# Designing a minibinder against a chromosomal replication initiation protein

The site on this target mixes long, flexible, positively charged side chains with a small nonpolar patch and exposed loop backbone. A binder has to cover these very different surfaces at once, compensating the polar groups for the water they lose. The target is the chromosomal replication initiation protein of bacterium BMS3Abin08, possibly just one domain of it, and the binder is a helical minibinder of 93 residues.

Target sequence: MGRYDMEEIIELVAQECGVTKDDILKGRDREARKAAVYLTKKHTEVTNREIGKWFGGVSYSAVSKVMERTEQEMEANRNMRRRINRMNKKLSQVKG

Starting binder: MLSKEMIEKVLNVLEDAEWVLGQIEMALKKKGGHTKEQREKLKKFKKELKEMIKYLENILKNADKDYDEEKILKKLESIKKVIEEYFKFIDSM

A model of the two together, with the target as the first chain:
Amino acid sequence: MGRYDMEEIIELVAQECGVTKDDILKGRDREARKAAVYLTKKHTEVTNREIGKWFGGVSYSAVSKVMERTEQEMEANRNMRRRINRMNKKLSQVKG
Amino acid sequence: MLSKEMIEKVLNVLEDAEWVLGQIEMALKKKGGHTKEQREKLKKFKKELKEMIKYLENILKNADKDYDEEKILKKLESIKKVIEEYFKFIDSM
């Protein structure tokens, strides 16, 4: 989305999850990876192929699997949903 | 029959392995940027990850069968170690 870029999303996720940007971009931290992929799809118009490029070169298939699984887990897990929604709220507050 | 806790652990490790495999596949498609030795190590990781993913997928497909969950936990730790080795290798590149 033109109002947010990937850099801003990665910075927020790094801060909220207590990991480095490198950990997120390489996908080392499962929870930060999930949040970053989900929030990027929610707040930008990029394809899974573009998301893979932003994460330093991962296949769009792997991105798609992470997105699908994250959506399923958010439906079943209130704590996961609360954590991601908190980051959604912070993104909305920054850009208005 | 696998416990819900074990199924979740298997699914988590499967996701990690699939992500790493996705990275390796993209890295191997690149022209240049890797030495011959680095490409051979990536191919070795790819082969190992494909075998481990097949194992994990089979466990999930047959989750209604009786399993020794301690053996599954040991295999999951082995798989996590390979993933850690991959990231150490990537850090050294």

All structures and effects on binding described here are computed predictions, not measurements. Each mutant is built on and compared with the template, meaning the best design so far, which is initially the starting binder.

1. The first mutant has leucine in place of Glu18 and lysine in place of Gly22, both in the binder's first helix. Glu18 forms a salt bridge with target Lys65, and Gly22 makes a backbone-to-backbone hydrogen bond with target Ser59. Judged against the template, the mutant's predicted hold is far looser, and it is dropped. No reliable bound arrangement emerges. A lost charge pair could be responsible, as could a long side chain where the backbones meet.

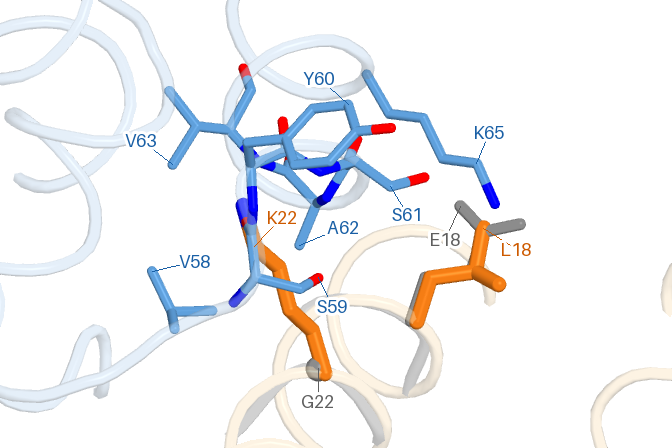
Leucine in place of Glu18 and lysine in place of Gly22, overlaid on the template's pose, with old side chains in gray, new ones in orange and target residues, including Ser59 and Lys65, in blue. The close-ups each come from a single predicted structure, whose polar contacts are dashed; the discussion ignores those that don't recur across predictions.

2. Serine goes in place of Asp16, a first-helix residue that pairs with target Arg30 and Arg33. When this mutation is introduced, predicted binding is weakened, so the aspartate stays. Serine only grazes those arginines, and binder Glu15 switches its salt bridge from target Arg33 to Arg30. A small neutral hydroxyl is probably a poor substitute for a carboxylate beside so much positive charge.

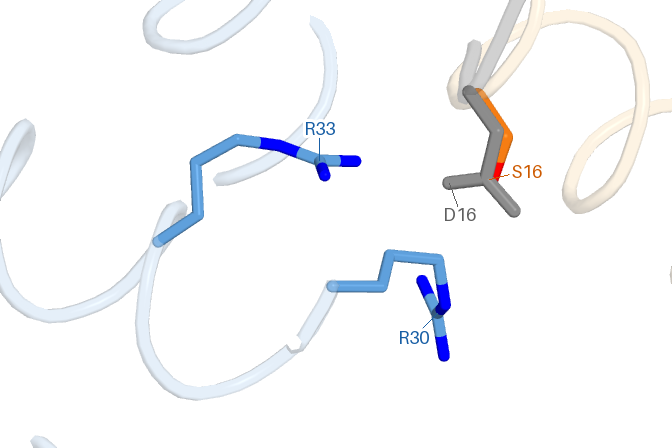
Serine in place of Asp16, with target Arg30 and Arg33.

3. This mutant has tryptophan in place of Glu15 and glutamate in place of Trp19, both in the first helix. Glu15 pairs with target Arg33 and Lys34, while Trp19 lies against a patch that includes target Phe55, Val58 and Val66. In terms of predicted binding, the pair is a large step backward and is discarded. The binder can no longer be placed with confidence. Putting a charge on the nonpolar patch and removing the salt bridges could each be costly.

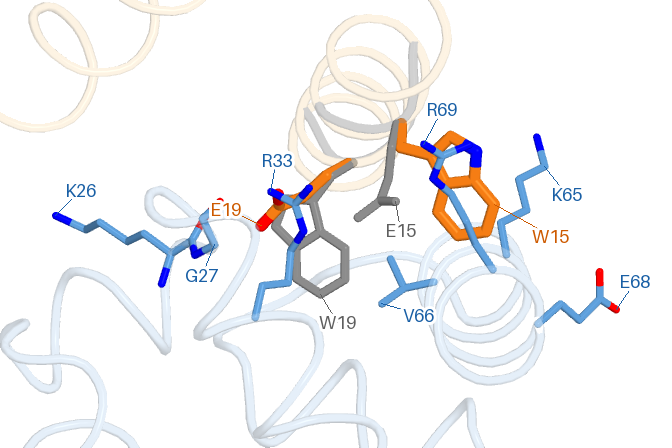
Tryptophan in place of Glu15 and glutamate in place of Trp19, overlaid on the template's pose near target Lys26, Arg33, Val66 and Arg69.

4. Glutamine goes in place of Glu8 in the first helix, and valine in place of Ile72 in the third. Neither original residue touches the target consistently. The mutant shows improved predicted binding and becomes the template. Gln8 just reaches target Glu73, Val72 makes no lasting contact, and binder Glu15 and Trp19 give up some interactions. Removing a negative charge near target Glu73 may help, but the contacts do not really explain the gain, and neither mutation is tested alone.

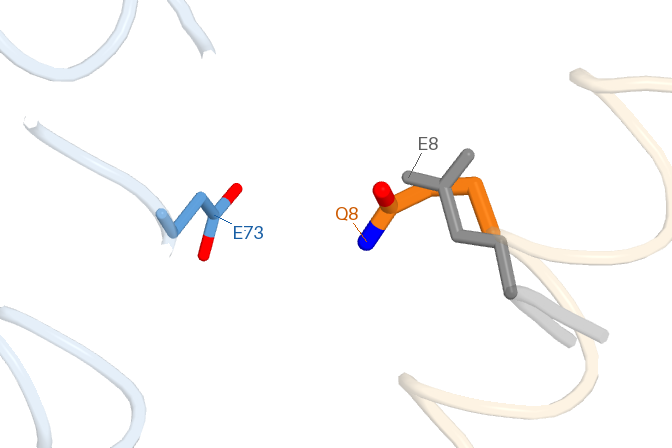
Glutamine in place of Glu8, with target Glu73.

5. Next come proline in place of Glu18 and aspartate in place of Glu25, in the first helix. In this template Glu18 pairs with target Lys65 and Arg69, and Glu25 brushes target Ser59. The mutant is predicted to lose much of its affinity and is set aside. Neither new residue keeps a steady contact, and binder Met26 comes away from target Val58 and Ser59. Besides removing a charge, proline lacks the backbone NH that a helix uses, so it may distort the binding face.

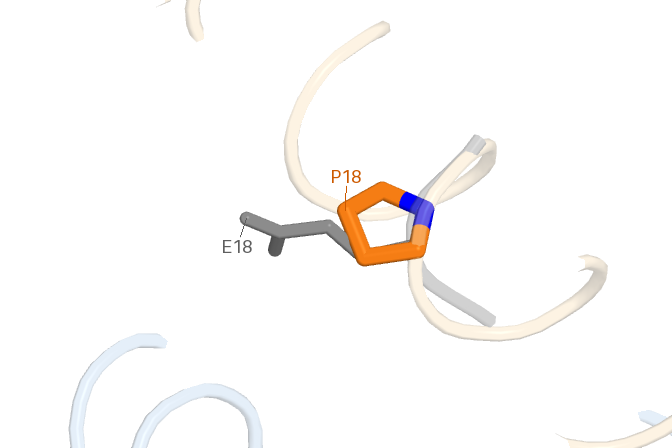
Proline in place of Glu18, with the old binder overlaid on the new pose and no target residue near enough to draw.

6. This mutant carries arginine in place of Glu15 and leucine in place of Phe87. Glu15 pairs with target Lys34 and lies against Arg30 and Arg69, while Phe87, in the binder's third helix, rests on target Arg28. Versus the template, the mutant is predicted to bind far worse and is not kept. No dependable complex is obtained. Repulsion between the new arginine and its basic surroundings is a plausible cause, though losing the aromatic ring may contribute.

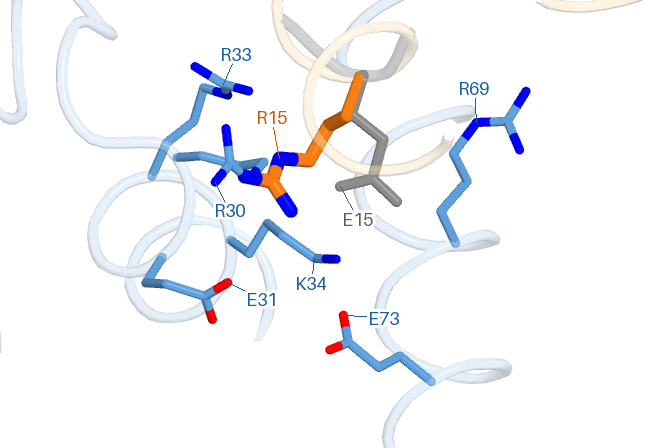
Arginine in place of Glu15, overlaid on the template's pose among target Arg30, Arg33, Lys34 and Arg69.

7. Tryptophan in place of Glu15 is now combined with glutamine in place of Trp19. The old residues supply the salt bridge to target Lys34 and the cover for the nonpolar patch, respectively. The modelled hold is much looser than that of the template, which is retained. Trp15 leans on target Arg30 and Lys34, and Gln19 hydrogen-bonds to target Arg33, but the binder shifts and its Asp16 loses the salt bridge to that arginine. The new contacts apparently cannot replace the acid and the large ring in their original places.

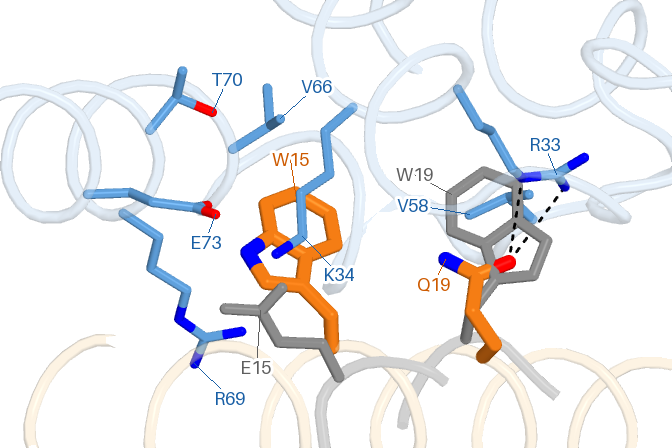
Tryptophan in place of Glu15 and glutamine in place of Trp19, with target residues including Arg33, Lys34, Val58 and Val66.

8. Arginine in place of Glu15 returns, together with leucine in place of Gln23. Glu15 is the partner of target Lys34, and first-helix Gln23 hydrogen-bonds to the backbone of target Lys26 and touches target Val58. With these mutations, computed binding is greatly weakened, and neither is kept. The binder's position is too uncertain to assign contacts. Both mutants with arginine here fare badly, which fits charge repulsion, although each carries another mutation.

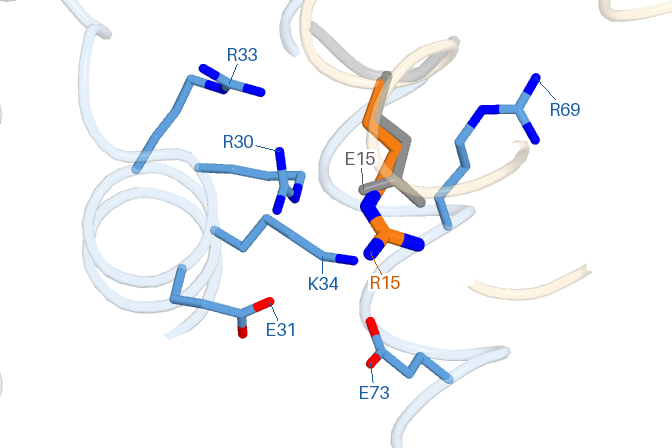
Arginine in place of Glu15, superimposed on the template's pose beside target Arg30, Lys34, Arg69 and Glu73.

9. Serine in place of Asp16 is tried on the current template, where the aspartate still pairs with target Arg30 and Arg33. For predicted binding this is a large step backward, and Asp16 stays. Serine makes only glancing contact with target Arg33, and binder Glu18 no longer rests on target Lys65. The same single mutation loses in two backgrounds, which suggests that the negative charge here matters.

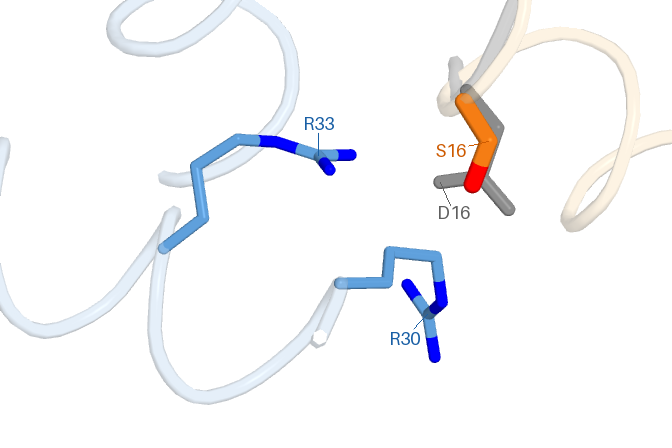
Serine in place of Asp16, beside target Arg30 and Arg33.

10. This mutant has glutamine in place of Glu18 and tyrosine in place of Phe87. Glu18 pairs with target Lys65 and Arg69, and Phe87 sits against target Arg28. The mutant shows reduced predicted binding and is dropped. Gln18 keeps a hydrogen bond to target Arg69, and Tyr87 adds hydrogen bonds to the backbone of target Lys26 and Gly27. The lost salt bridges may outweigh these neutral interactions, but the two effects cannot be separated.

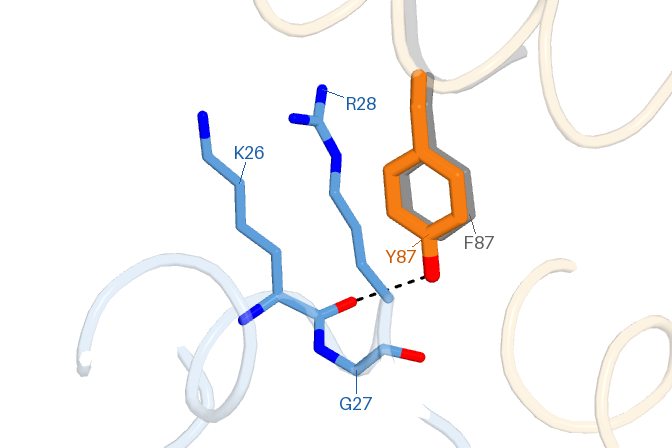
Tyrosine in place of Phe87, with target Lys26, Gly27 and Arg28.

11. Tryptophan goes in place of Asn12, a first-helix residue that touches and hydrogen-bonds to target Arg30. The mutant gains predicted affinity and becomes the template. Trp12 gives up those hydrogen bonds but still lies against the arginine, and it also hydrogen-bonds to target Glu73. The indole probably suits this spot because it offers a flat face to the arginine and an NH to the carboxylate.

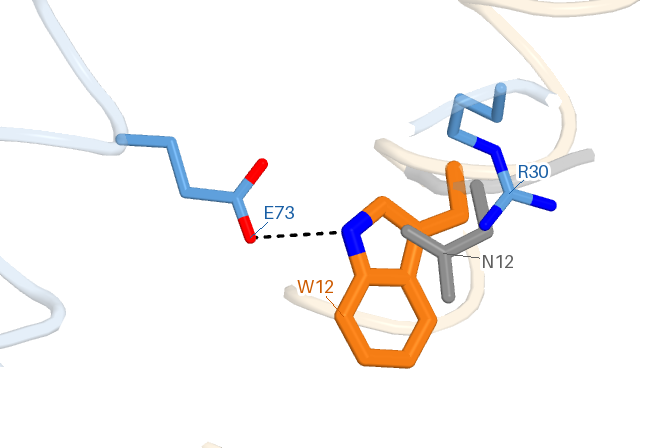
Tryptophan in place of Asn12, with target Arg30 and Glu73.

12. Leucine in place of Gln23 is tested alone. The glutamine hydrogen-bonds to the backbone of target Lys26 and touches target Val58. Versus the template, the mutant is expected to bind far worse, so Gln23 remains. Leucine preserves the valine contact, but its side chain cannot hydrogen-bond. It may leave part of the target's loop backbone screened from water and without a partner.

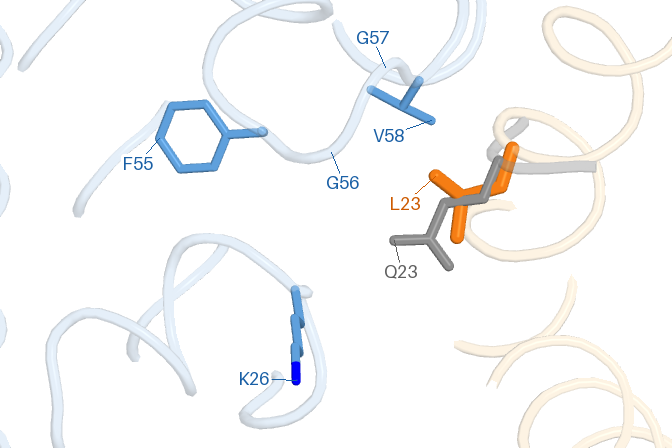
Leucine in place of Gln23, with target Lys26 and the stretch from Phe55 to Val58.

13. Here aspartate goes in place of Glu15, and tyrosine in place of Phe87. Glu15 pairs with target Lys34 and touches Arg30 and Arg69, while the binder's Phe87 rests on target Arg28. The predicted hold is firmer, and both mutations pass into the template. Asp15 keeps the salt bridge and now nestles against target Lys34, and Tyr87 stays on target Arg28. Binder Trp19 gains a hydrogen bond to the backbone of target Gly27, while binder Gln23 loses its contacts, so its hydrogen bond is evidently dispensable in this background. The shorter acid may seat the helix better, but either mutation could account for the gain.

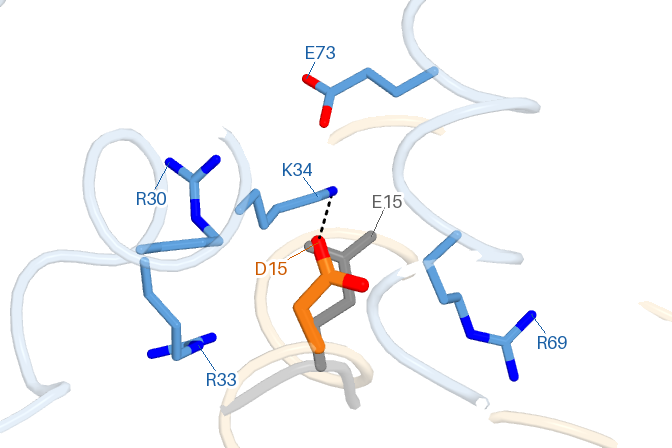
Aspartate in place of Glu15, with target Arg30, Arg33, Lys34, Arg69 and Glu73.

14. This mutant has phenylalanine in place of Leu14 and tyrosine in place of Asp15. In the first helix, Leu14 touches target Arg69 and Asp15 pairs with target Lys34. Introducing the two rings sharply weakens modelled binding, and the template stands. No trustworthy placement is found. Loss of the acid is a likely contributor, and the added bulk may also crowd the interface.

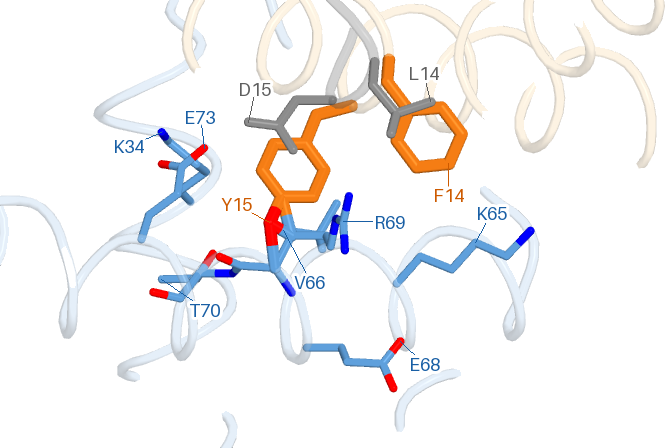
Phenylalanine in place of Leu14 and tyrosine in place of Asp15, overlaid on the template's pose near target Lys34, Val66, Arg69 and Glu73.

15. Leucine goes in place of both Asp16 and Met26. Asp16 pairs with target Arg33, and Met26, farther along the first helix, lies across target Gly57, Val58 and Ser59. In predicted binding this is a major setback, and it is not carried forward. Leu16 hardly reaches target Arg33, Leu26 loses touch with target Ser59, and binder Trp12 loses its hydrogen bond to target Glu73. Given the serine mutants, the missing charge probably explains much of the loss, leaving the effect of Leu26 uncertain.

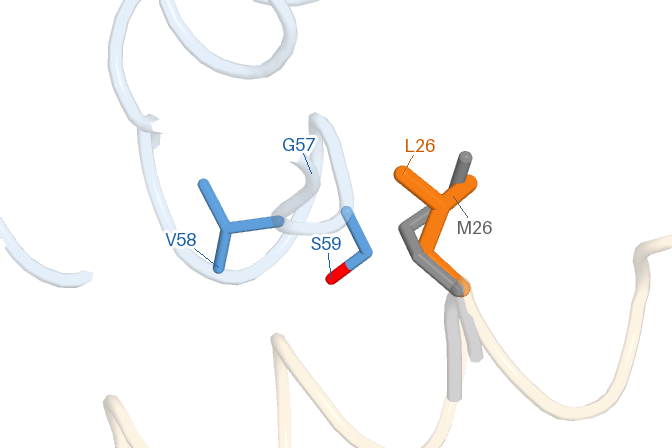
Leucine in place of Met26, with target Gly57, Val58 and Ser59.

16. Glutamate in place of Trp12 is paired with tyrosine in place of Asp91. Trp12 contacts target Arg30 and Glu73, and third-helix Asp91 forms a salt bridge with target Arg28. The mutant shows essentially unchanged predicted binding, so the template is kept. Glu12 lies against target Arg30 without the bond to Glu73, and Tyr91 only skims target Arg28. The contacts do not explain why these losses are tolerated, and the mutations may offset each other.

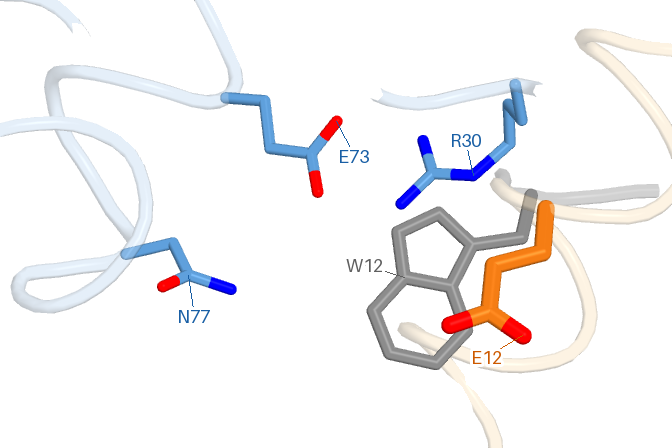
Glutamate in place of Trp12, with target Arg30, Glu73 and Asn77.

17. This mutant has threonine in place of Met26 and tryptophan in place of Tyr87. Met26 covers the target loop from Gly57 to Ser59, and Tyr87 rests on target Arg28. The mutant loses predicted affinity and is discarded. Thr26 hydrogen-bonds to the backbone of target Ser59 but leaves Val58, while Trp87 touches target Gly27 and Arg28. Poorer nonpolar coverage of the loop may be the cause, although the larger ring and the rearranged contacts elsewhere could also matter.

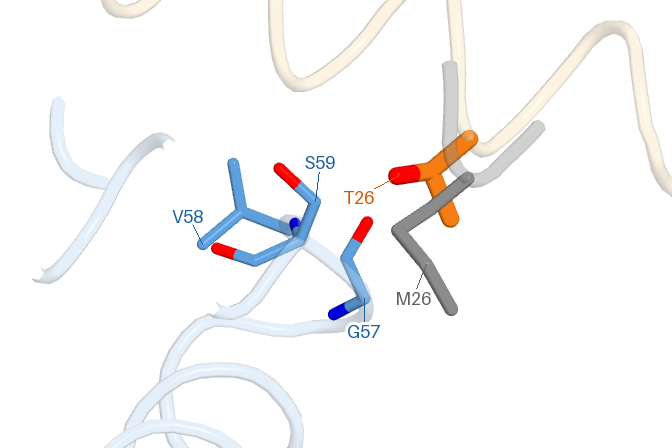
Threonine in place of Met26, with target Gly57, Val58 and Ser59.

18. Glutamine goes in place of Glu25, which in this template hydrogen-bonds to target Ser59. The mutant is predicted to bind about equally well, and Glu25 is retained. Gln25 makes only faint contact with the serine, suggesting that neither the charge nor this hydrogen bond contributes much.

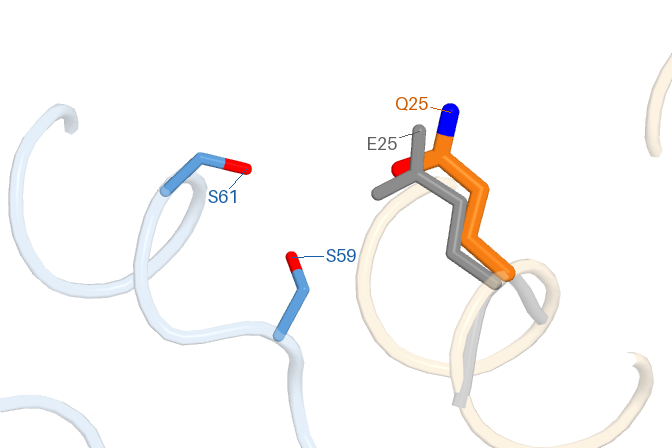
Glutamine in place of Glu25, with target Ser59 and Ser61.

The best design overall is mutant 13, which is predicted to bind far better than the starting binder, with a confidently modelled interface. It differs from the start by carrying Gln8, Trp12, Asp15, Val72 and Tyr87.

Final binder: MLSKEMIQKVLWVLDDAEWVLGQIEMALKKKGGHTKEQREKLKKFKKELKEMIKYLENILKNADKDYDEEKVLKKLESIKKVIEEYYKFIDSM

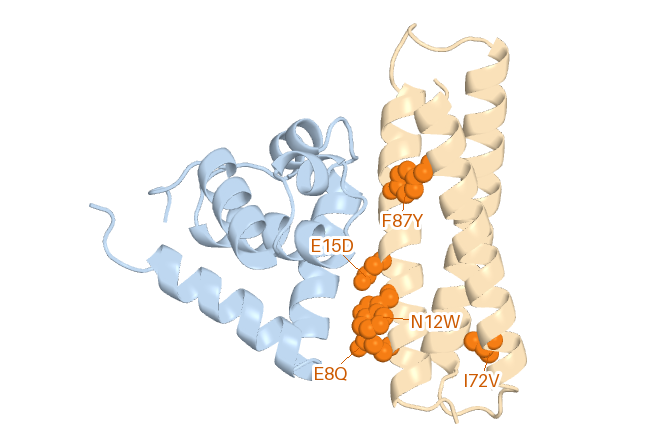
The whole final complex, with the target in pale blue, the binder in pale orange and the side chains that differ from the start as orange spheres.

Against this target, the predictions favor a helix that presents acids around a large aromatic residue. Binder Asp16, facing target Arg33, has the most direct support. Evidence from paired mutations also favors an acid at binder position 15 for target Lys34, glutamate at 18 for target Lys65 and Arg69, and tryptophan at 19 over target Phe55, Val58 and Val66. Tryptophan at binder position 12 improves on asparagine, though it may not be the only option.

Near the target's loops, the favored binder keeps glycine at 22 for a close backbone approach, polar glutamine at 23, flexible methionine at 26 and an aromatic ring at 87 against target Arg28. Binder positions 25 and, less certainly, 91 appear more forgiving. The predictions argue against neutralizing or reversing the central acids and against leucine at 23. With the caution due to paired mutations, they also disfavor a polar replacement for Trp19, a long side chain at 22 and proline within the binding helix.